Interviewer: The target is a DUF2059 domain-containing protein from Kiloniella, or possibly one domain of it: MFSLIVLPVQAETSSTEKTAIINELLEITQAENTAKLMGKAVVQNIYAGLKQANPNIPPRTLKIIEEVTIEMVEEDINSPSFREDIQRIYSKHFTTDELKEIVIFYKTPVGQKAISKMPLIIQESTANSQNKLQKIMPKIMLRLAKRFKEEGIEL

The starting binder is: MSRRERRRAAIAAAGMRAIRAFTRRWRRRLSRRFHRELPGLFSPDQIDRLVEETTRRVFQSLTPQFRAFLATLPL

Co-folded model of the target and the binder:
């Protein structure tokens, strides 16, 4: 999901060298594989949250939700606009020389370690957000149950 | 406010605009898929509620991931 950030900016003509360096940055950071792993983690957290908030939800329904959501994430990452958006963002905010420095950093052992630890860091950050949702979720479910009861809808 | 702070703020603001726009497009796509895949198990109203809840969780999950990415930039 990091790579899904899009800036609504008309980019000036970027050089072939700059485009190539941005493509190298995407490869060395494993941006597509990292985005797919992060997307799966998000989907798993949604699945767990929906199951907790809706204990009677049929397991087949939860599986359909999970499968559809994963498919949509992968479609977004595999689309041509994924790389185009990343090219636009990096090209606007960094010079060619700055991009070279970022690539050099990621090629170092510390840089490679940072890339490999990124999924774990995101998982821990996402879990903290889920803990906050668990505190709010009972209130949301109580409100929904009251609304459904008032309208004669049983969930 | 320093030039570096302004640059980080601009990237952060642009990123949040992109996440909101992505979330709106994603919600529409999700609604189409759920209304096709879940009939017979839930009413249309219940499916709309699931779409909204799922979409909100996607949005809330993307924000910490974006901030973690910003923290790894060597700038």
């Amino acid at each position: 999901m990091f790579s899904l950030i899009v800036l609504p900016v008309q980019a000036e003509t970027s050089s072939t060298e700059k485009t190539a360096i941005i493509n190298e940055l995407l490869e060395i950071t494993q941006a597509e594989n990292t985005a797919k792993l992060m997307g799966k983690a998000v989907v798993q957290n949604i699945y767990a949250g929906l199951k907790q908030a809706n204990p009677n939800i049929p397991p087949r329904t939860l599986k359909i939700i999970e499968e559809v959501t994963i498919e949509m994430v992968e479609e977004d990452i595999n689309s041509p606009s994924f790389r185009e958006d990343i090219q636009r963002i990096y090209s606007k905010h960094f010079t060619t020389d700055e991009l070279k420095e970022i690539v050099i950093f990621y090629k170092t052992p510390v840089g490679q370690k940072a890339i490999s630890k990124m999924p774990l860091i995101i998982q821990e950050s996402t879990a903290n957000s889920q803990n906050k949702l668990q505190k709010i979720m009972p209130k949301i479910m109580l409100r929904l149950a009251k609304r459904f009861k008032e309208e004669g809808i049983e969930l | 406010m320093s030039r570096r702070e302004r640059r980080r703020a601009a990237i952060a603001a642009a990123g949040m605009r992109a996440i909101r726009a992505f979330t709106r497009r994603w919600r529409r796509r999700l609604s189409r898929r759920f209304h096709r895949e879940l009939p017979g198990l839930f009413s249309p109203d219940q499916i709309d509620r699931l779409v909204e809840e799922t979409t909100r969780r996607v949005f809330q999950s993307l924000t910490p991931q974006f901030r973690a990415f910003l923290a790894t930039l060597p700038l």

Where do they meet?

Designer: The binder's two helices lie on a mostly helical surface. The target offers hydrophobic Ile46, Ile65, Val68 and Met72, bordered by acidic Glu71, Glu75 and Asp76, while the binder's ends reach target Phe94. Every structure and outcome here is computed, not measured.

Interviewer: The first step is R33V+L75F. Binder Arg33 touches target Val68 and forms salt bridges with Glu71 and Glu75; binder Leu75 touches target Phe94. Does binding strengthen?

Designer: Yes, in the prediction, making this the running best. The pose shifts, but Val33 and Phe75 keep the hydrophobic contacts, so those salt bridges appear dispensable.

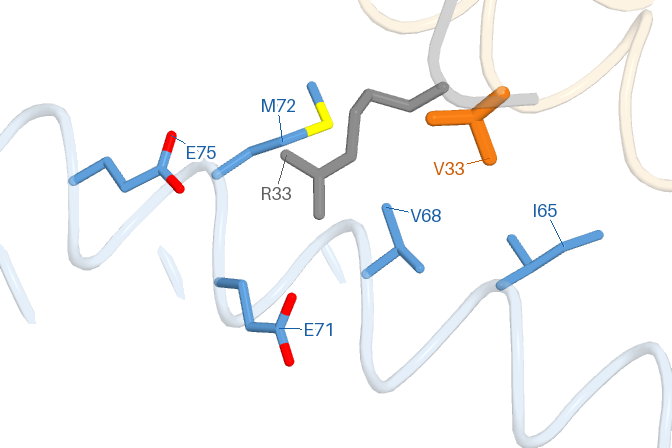
R33V near target Val68, Glu71 and Glu75, with the old side chain gray, the new one orange and target residues blue. Dashes in these pictures mark polar contacts in a single prediction; only those that persist from model to model count as bonds in the text.

Interviewer: Evaluate I11W+T72M. Ile11 rests on target His93 and Phe94, and Thr72 hydrogen-bonds to target Tyr106.

Designer: It probably underperforms the running best. No reliable pose emerges; added bulk or the loss of the hydroxyl could be responsible.

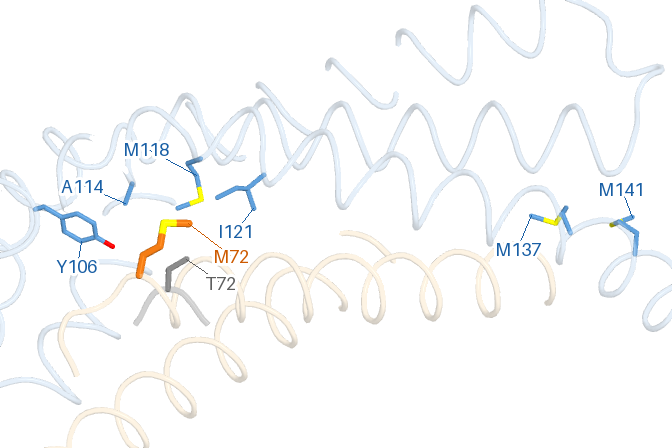
T72M near target Tyr106 and Met118.

Interviewer: What happens with F22Y+F75M? Phe22 grazes target Asp76, and Phe75 lies against target Phe94.

Designer: Predicted binding is roughly unchanged, so neither stays. Tyr22 hydrogen-bonds to target Asp76 while Met75 has no lasting contact, perhaps an even trade.

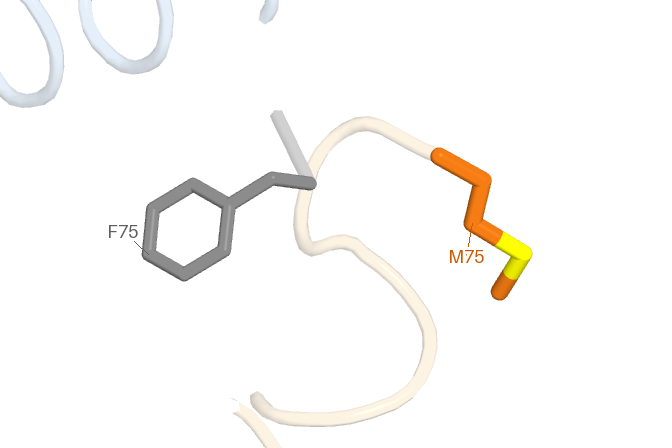
F75M, with no target residue close enough to draw.

Interviewer: Should V58A+F69I+P74Y go forward? Val58 touches target Val42, Phe69 brushes target Tyr90 and Tyr106, and Pro74 meets target Ile102.

Designer: No; it is predicted to undermine binding. In a shifted pose, Ile69 reaches target Met118 and Ile122, but Ala58 and Tyr74 make only glancing contact and binder Phe75 leaves target Phe94. Those losses may outweigh the gain.

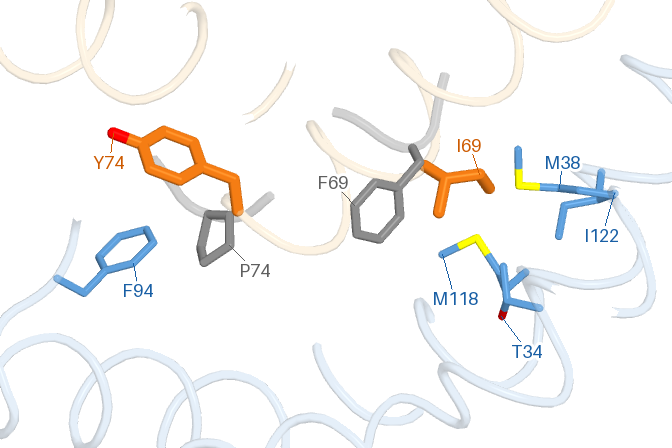
P74Y and F69I, with target Phe94, Met118 and Ile122.

Interviewer: Does P64L+A68Y strengthen binding? Pro64 touches target Gln130, and Ala68 target Leu133.

Designer: No, modelled binding weakens. Tyr68 hydrogen-bonds to the backbone of target Ala114, while Leu64 only skims target Ser125. The pose shifts and binder Trp26 loses its hydrogen bond to target Asp76, so the larger residues may displace the binder.

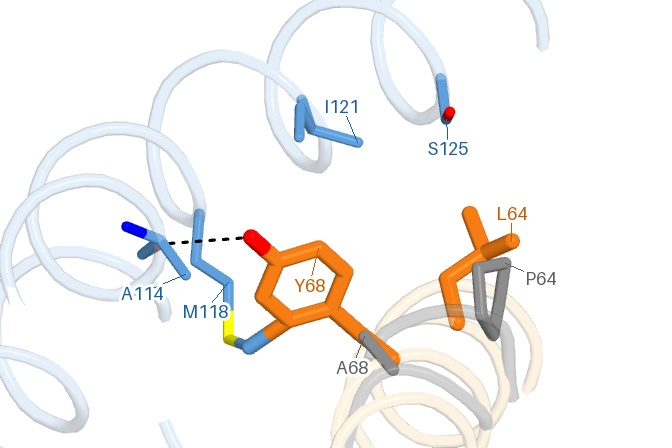
A68Y and P64L near target Ala114, Met118 and Ser125.

Interviewer: How does D45S+F69Y compare? Asp45 has no stable contact, and Phe69 lightly touches target Tyr90 and Tyr106.

Designer: It probably outperforms the running best, and replaces it. Tyr69 hydrogen-bonds to target Tyr90 and leans on Met118. Ser45 still lacks a partner, so tyrosine is the likelier contributor, though it isn't tested alone.

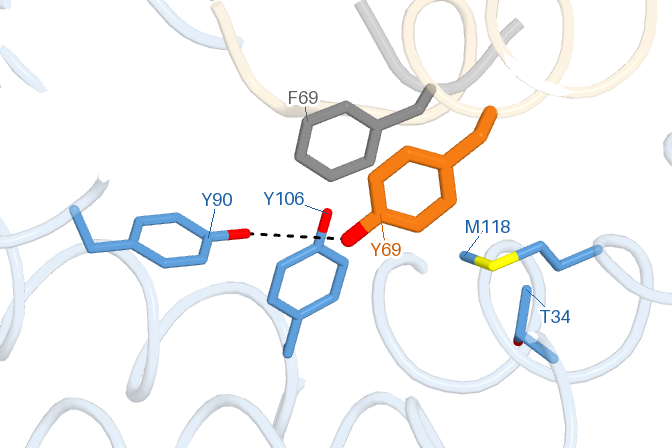
F69Y near target Tyr90, Tyr106 and Met118.

Interviewer: What about V58I+Y69W? Val58 touches target Val42 and Ile46, and Tyr69 has the contacts you just described.

Designer: Predicted binding improves, and both stay. Ile58 sits on target Val42 and Trp69 on target Tyr90. The hydrogen bond is gone, so larger hydrophobic surfaces may matter more here.

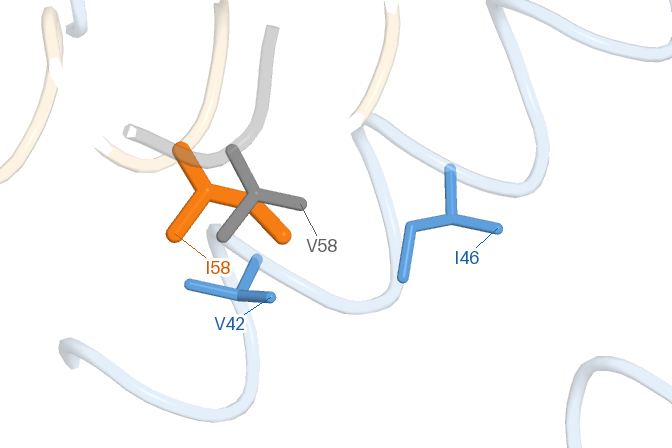
V58I beside target Val42 and Ile46.

Interviewer: Should I11L+R67E be included? Ile11 contacts target His93 and Phe94; Arg67 has no regular partner.

Designer: It's optional, and left out; computed binding seems unaffected. Despite a shifted pose, Leu11 keeps both contacts and Glu67 finds none, which may explain the tie.

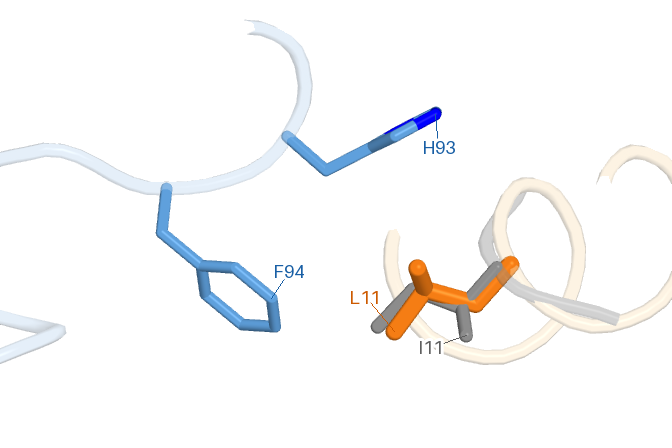
I11L beside target His93 and Phe94.

Interviewer: Does F34L+E37Y give stronger binding? Phe34 rests on target Ile46 and Leu50, and Glu37 on target Ile64 and Ile65.

Designer: No, predicted binding weakens sharply. The pose shifts, Leu34 moves to target Ile64 and Ile65, and Tyr37 hardly reaches Ile64. Binder Trp26 and Arg29 both lose their links to target Asp76, a possible cause.

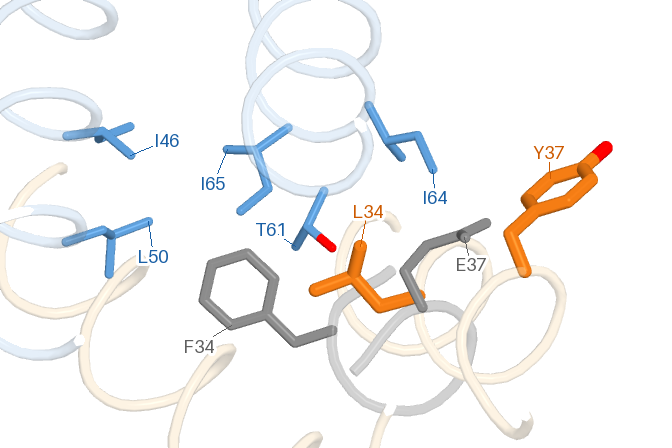
F34L and E37Y among target Ile46, Leu50, Ile64 and Ile65.

Interviewer: Evaluate F34A+L62E+F75R. Phe34 covers target Ile46 and Leu50, Leu62 grazes target Met38, and Phe75 meets target Phe94.

Designer: It probably falls far below the running best, with no dependable pose. Shrinking one hydrophobic residue and putting charges on the others plausibly strips away essential packing.

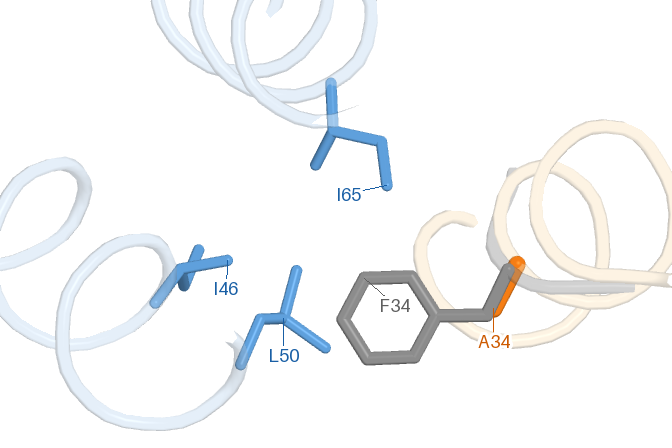
F34A on the earlier pose, near target Ile46, Leu50 and Ile65.

Interviewer: What happens with W26F+F34L+F75M? Trp26 touches target Val42, Thr69, Met72 and Val73 and hydrogen-bonds to Asp76. Phe34 and Phe75 sit as before.

Designer: Modelled binding improves, giving a new running best. The pose shifts: Phe26 rests on target Thr69 and Met72, Leu34 on target Ile64 and Ile65, and Met75 only brushes the target. The smaller ring may let the first helix settle differently. F34L also appeared in a much poorer variant, so its companions seem to matter.

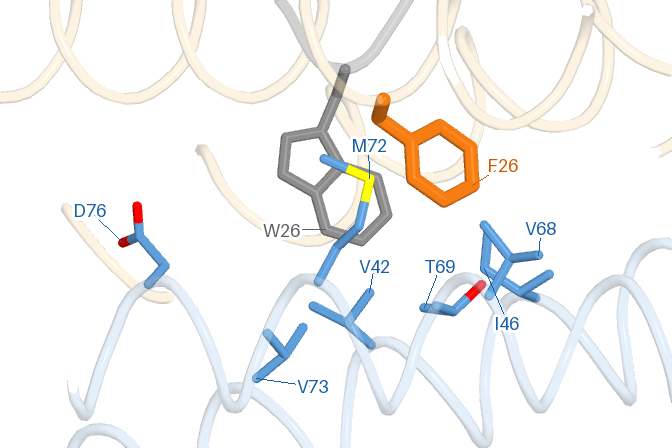
W26F near target Thr69, Met72 and Asp76.

Interviewer: Should R29Y+L50S+S61Q go forward? Arg29 touches target Val68 and Met72 and pairs with Glu71 and Glu75. Binder Leu50 contacts target Ile57 and Ile65, and Ser61 target Val42.

Designer: No; it is predicted to undermine binding badly. In a different pose, Tyr29 hydrogen-bonds to target Glu71, Ser50 to the backbone of target Ile46, and Gln61 to that of target Ser125. These bonds may not repay the lost leucine packing.

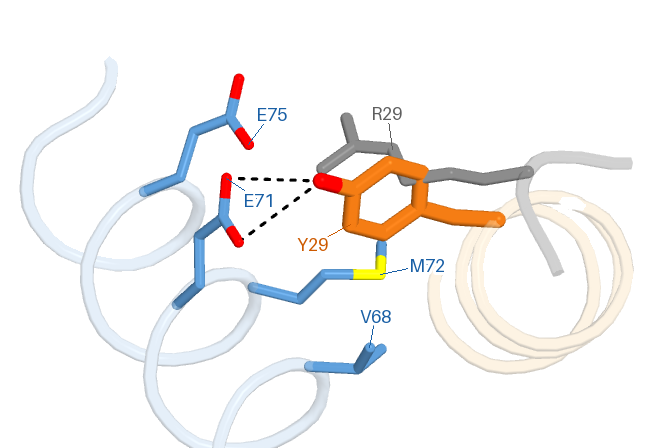
R29Y near target Val68, Glu71, Met72 and Glu75.

Interviewer: Does R57H+F66R strengthen binding? Arg57 lies along target Ile46, Gly49 and Leu50, hydrogen-bonding to the Gly49 backbone. Phe66 skims target Met38.

Designer: No, predicted binding is far weaker, and the pose is uncertain. Histidine may lack arginine's reach, or a charge at 66 may disrupt packing.

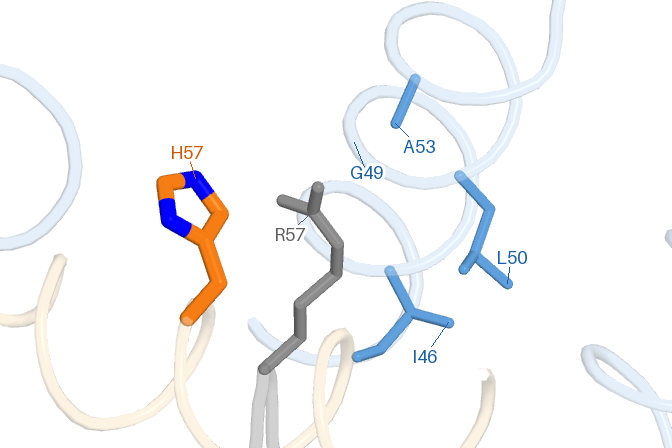
R57H on the earlier pose, near target Ile46, Gly49 and Leu50.

Interviewer: Assess L30D+L34A+E53M. Leu30 touches target Ile65 and Val68, and Leu34 target Ile64 and Ile65. Glu53 lies on target Leu50 and hydrogen-bonds to Asn54.

Designer: It probably underperforms by a wide margin, with no trustworthy pose. Aspartate and alanine would cover that hydrophobic patch poorly, and methionine cannot replace the hydrogen bond.

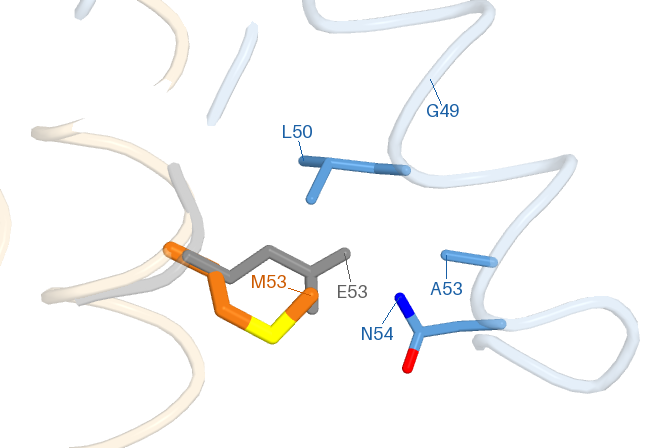
E53M on the earlier pose, near target Leu50 and Asn54.

Interviewer: What happens with A21R+P64Q? Ala21 has no consistent contact, and Pro64 just reaches target Ser125.

Designer: Nothing much in the prediction, so the running best stands. Neither new residue holds on to the target, suggesting both are peripheral.

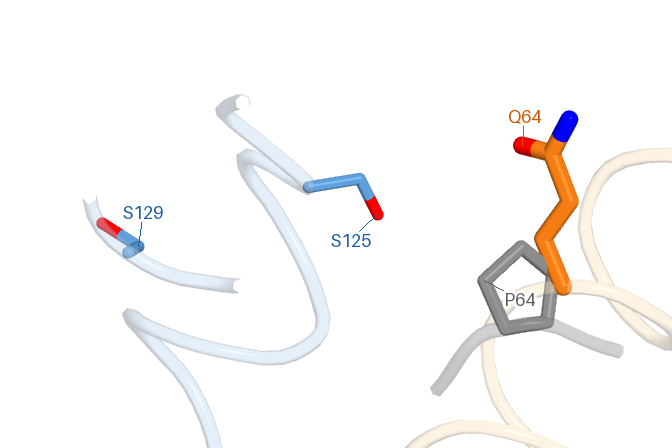
P64Q near target Ser125 and Ser129.

Interviewer: Should R29Y+F42Y+M75F be adopted? Arg29 still pairs with target Glu71 and Glu75, loop residue Phe42 touches target Pro58 and Thr61, and Met75 grazes target Phe94.

Designer: Yes; it is predicted to boost binding, and becomes the running best. Tyr29 lies on target Val68 and Met72 and hydrogen-bonds to Glu71. Tyr42 hydrogen-bonds to target Thr61, and Phe75 nestles against target Tyr90, Phe94 and Ile102. Any could contribute, and the earlier setback with R29Y more likely came from its companions.

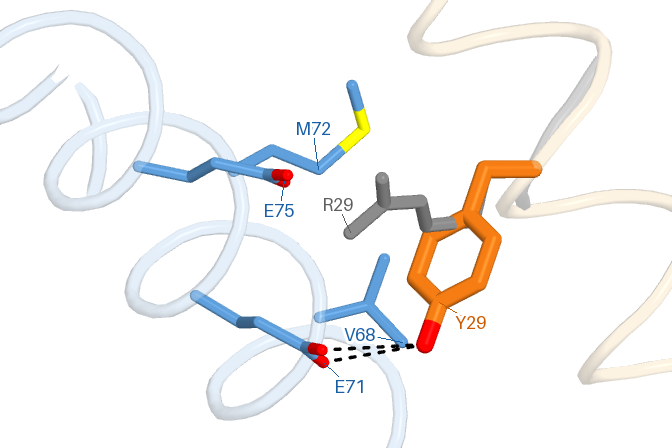
R29Y beside target Val68, Glu71 and Met72.

Interviewer: Does Y29R+V33R+S45D strengthen binding? Tyr29 sits as described, Val33 touches target Val68, and Ser45 has no stable contact.

Designer: No; computed binding about matches the running best, which stays. Arg29 pairs with target Glu75 and Arg33 with target Glu71, both still touching Val68, while Asp45 stays free. This edge appears to accept either chemistry.

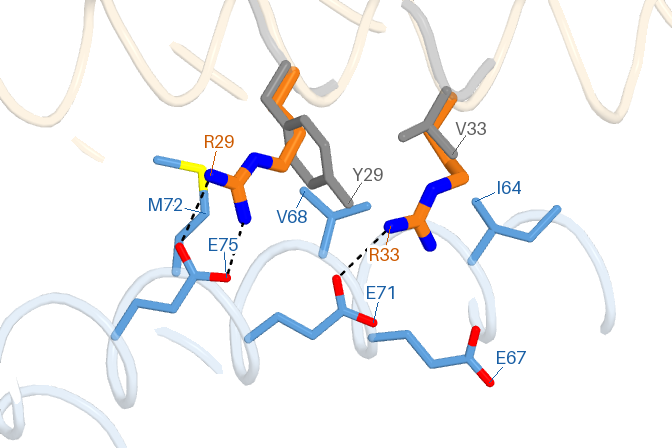
Y29R and V33R near target Val68, Glu71 and Glu75.

Interviewer: Which design is best overall?

Designer: The one completed by R29Y+F42Y+M75F, predicted to bind far better than the start, with a confidently modelled interface: MSRRERRRAAIAAAGMRAIRAFTRRFRRYLSRVLHRELPGLYSPSQIDRLVEETTRRIFQSLTPQFRAWLATLPF

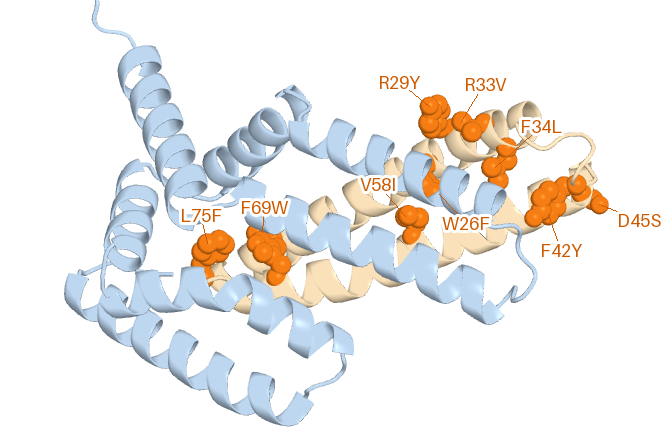
The final complex, target pale blue and binder pale orange, with side chains that differ from the start as orange spheres.

Interviewer: What does this target want from a binder?

Designer: The predictions favor hydrophobic coverage with polar links around it. Binder Phe22, Phe26, Leu30, Leu34 and Leu50 cover the target helix running from Ile65 to Val73. Ile58 and Leu62 meet target Ile46 and Val42, Trp69 meets target Ile122, and Phe75 sits by target Phe94.

Around these, binder Arg3 and Arg7 pair with target Glu98, Arg25 with target Asp76, and Glu37 with target Arg60. Binder Tyr42, Glu53 and Arg57 add hydrogen bonds, while positions 29 and 33 accept tyrosine and valine or arginine at both.

The largest predicted losses come with alanine at 34, charges at 30, 62, 66 or 75, serine at 50, glutamine at 61, tyrosine at 37, or replacing Glu53 or Arg57. These arrive in combinations, so individual blame is uncertain, but the predictions argue against giving up hydrophobic packing, even for extra hydrogen bonds.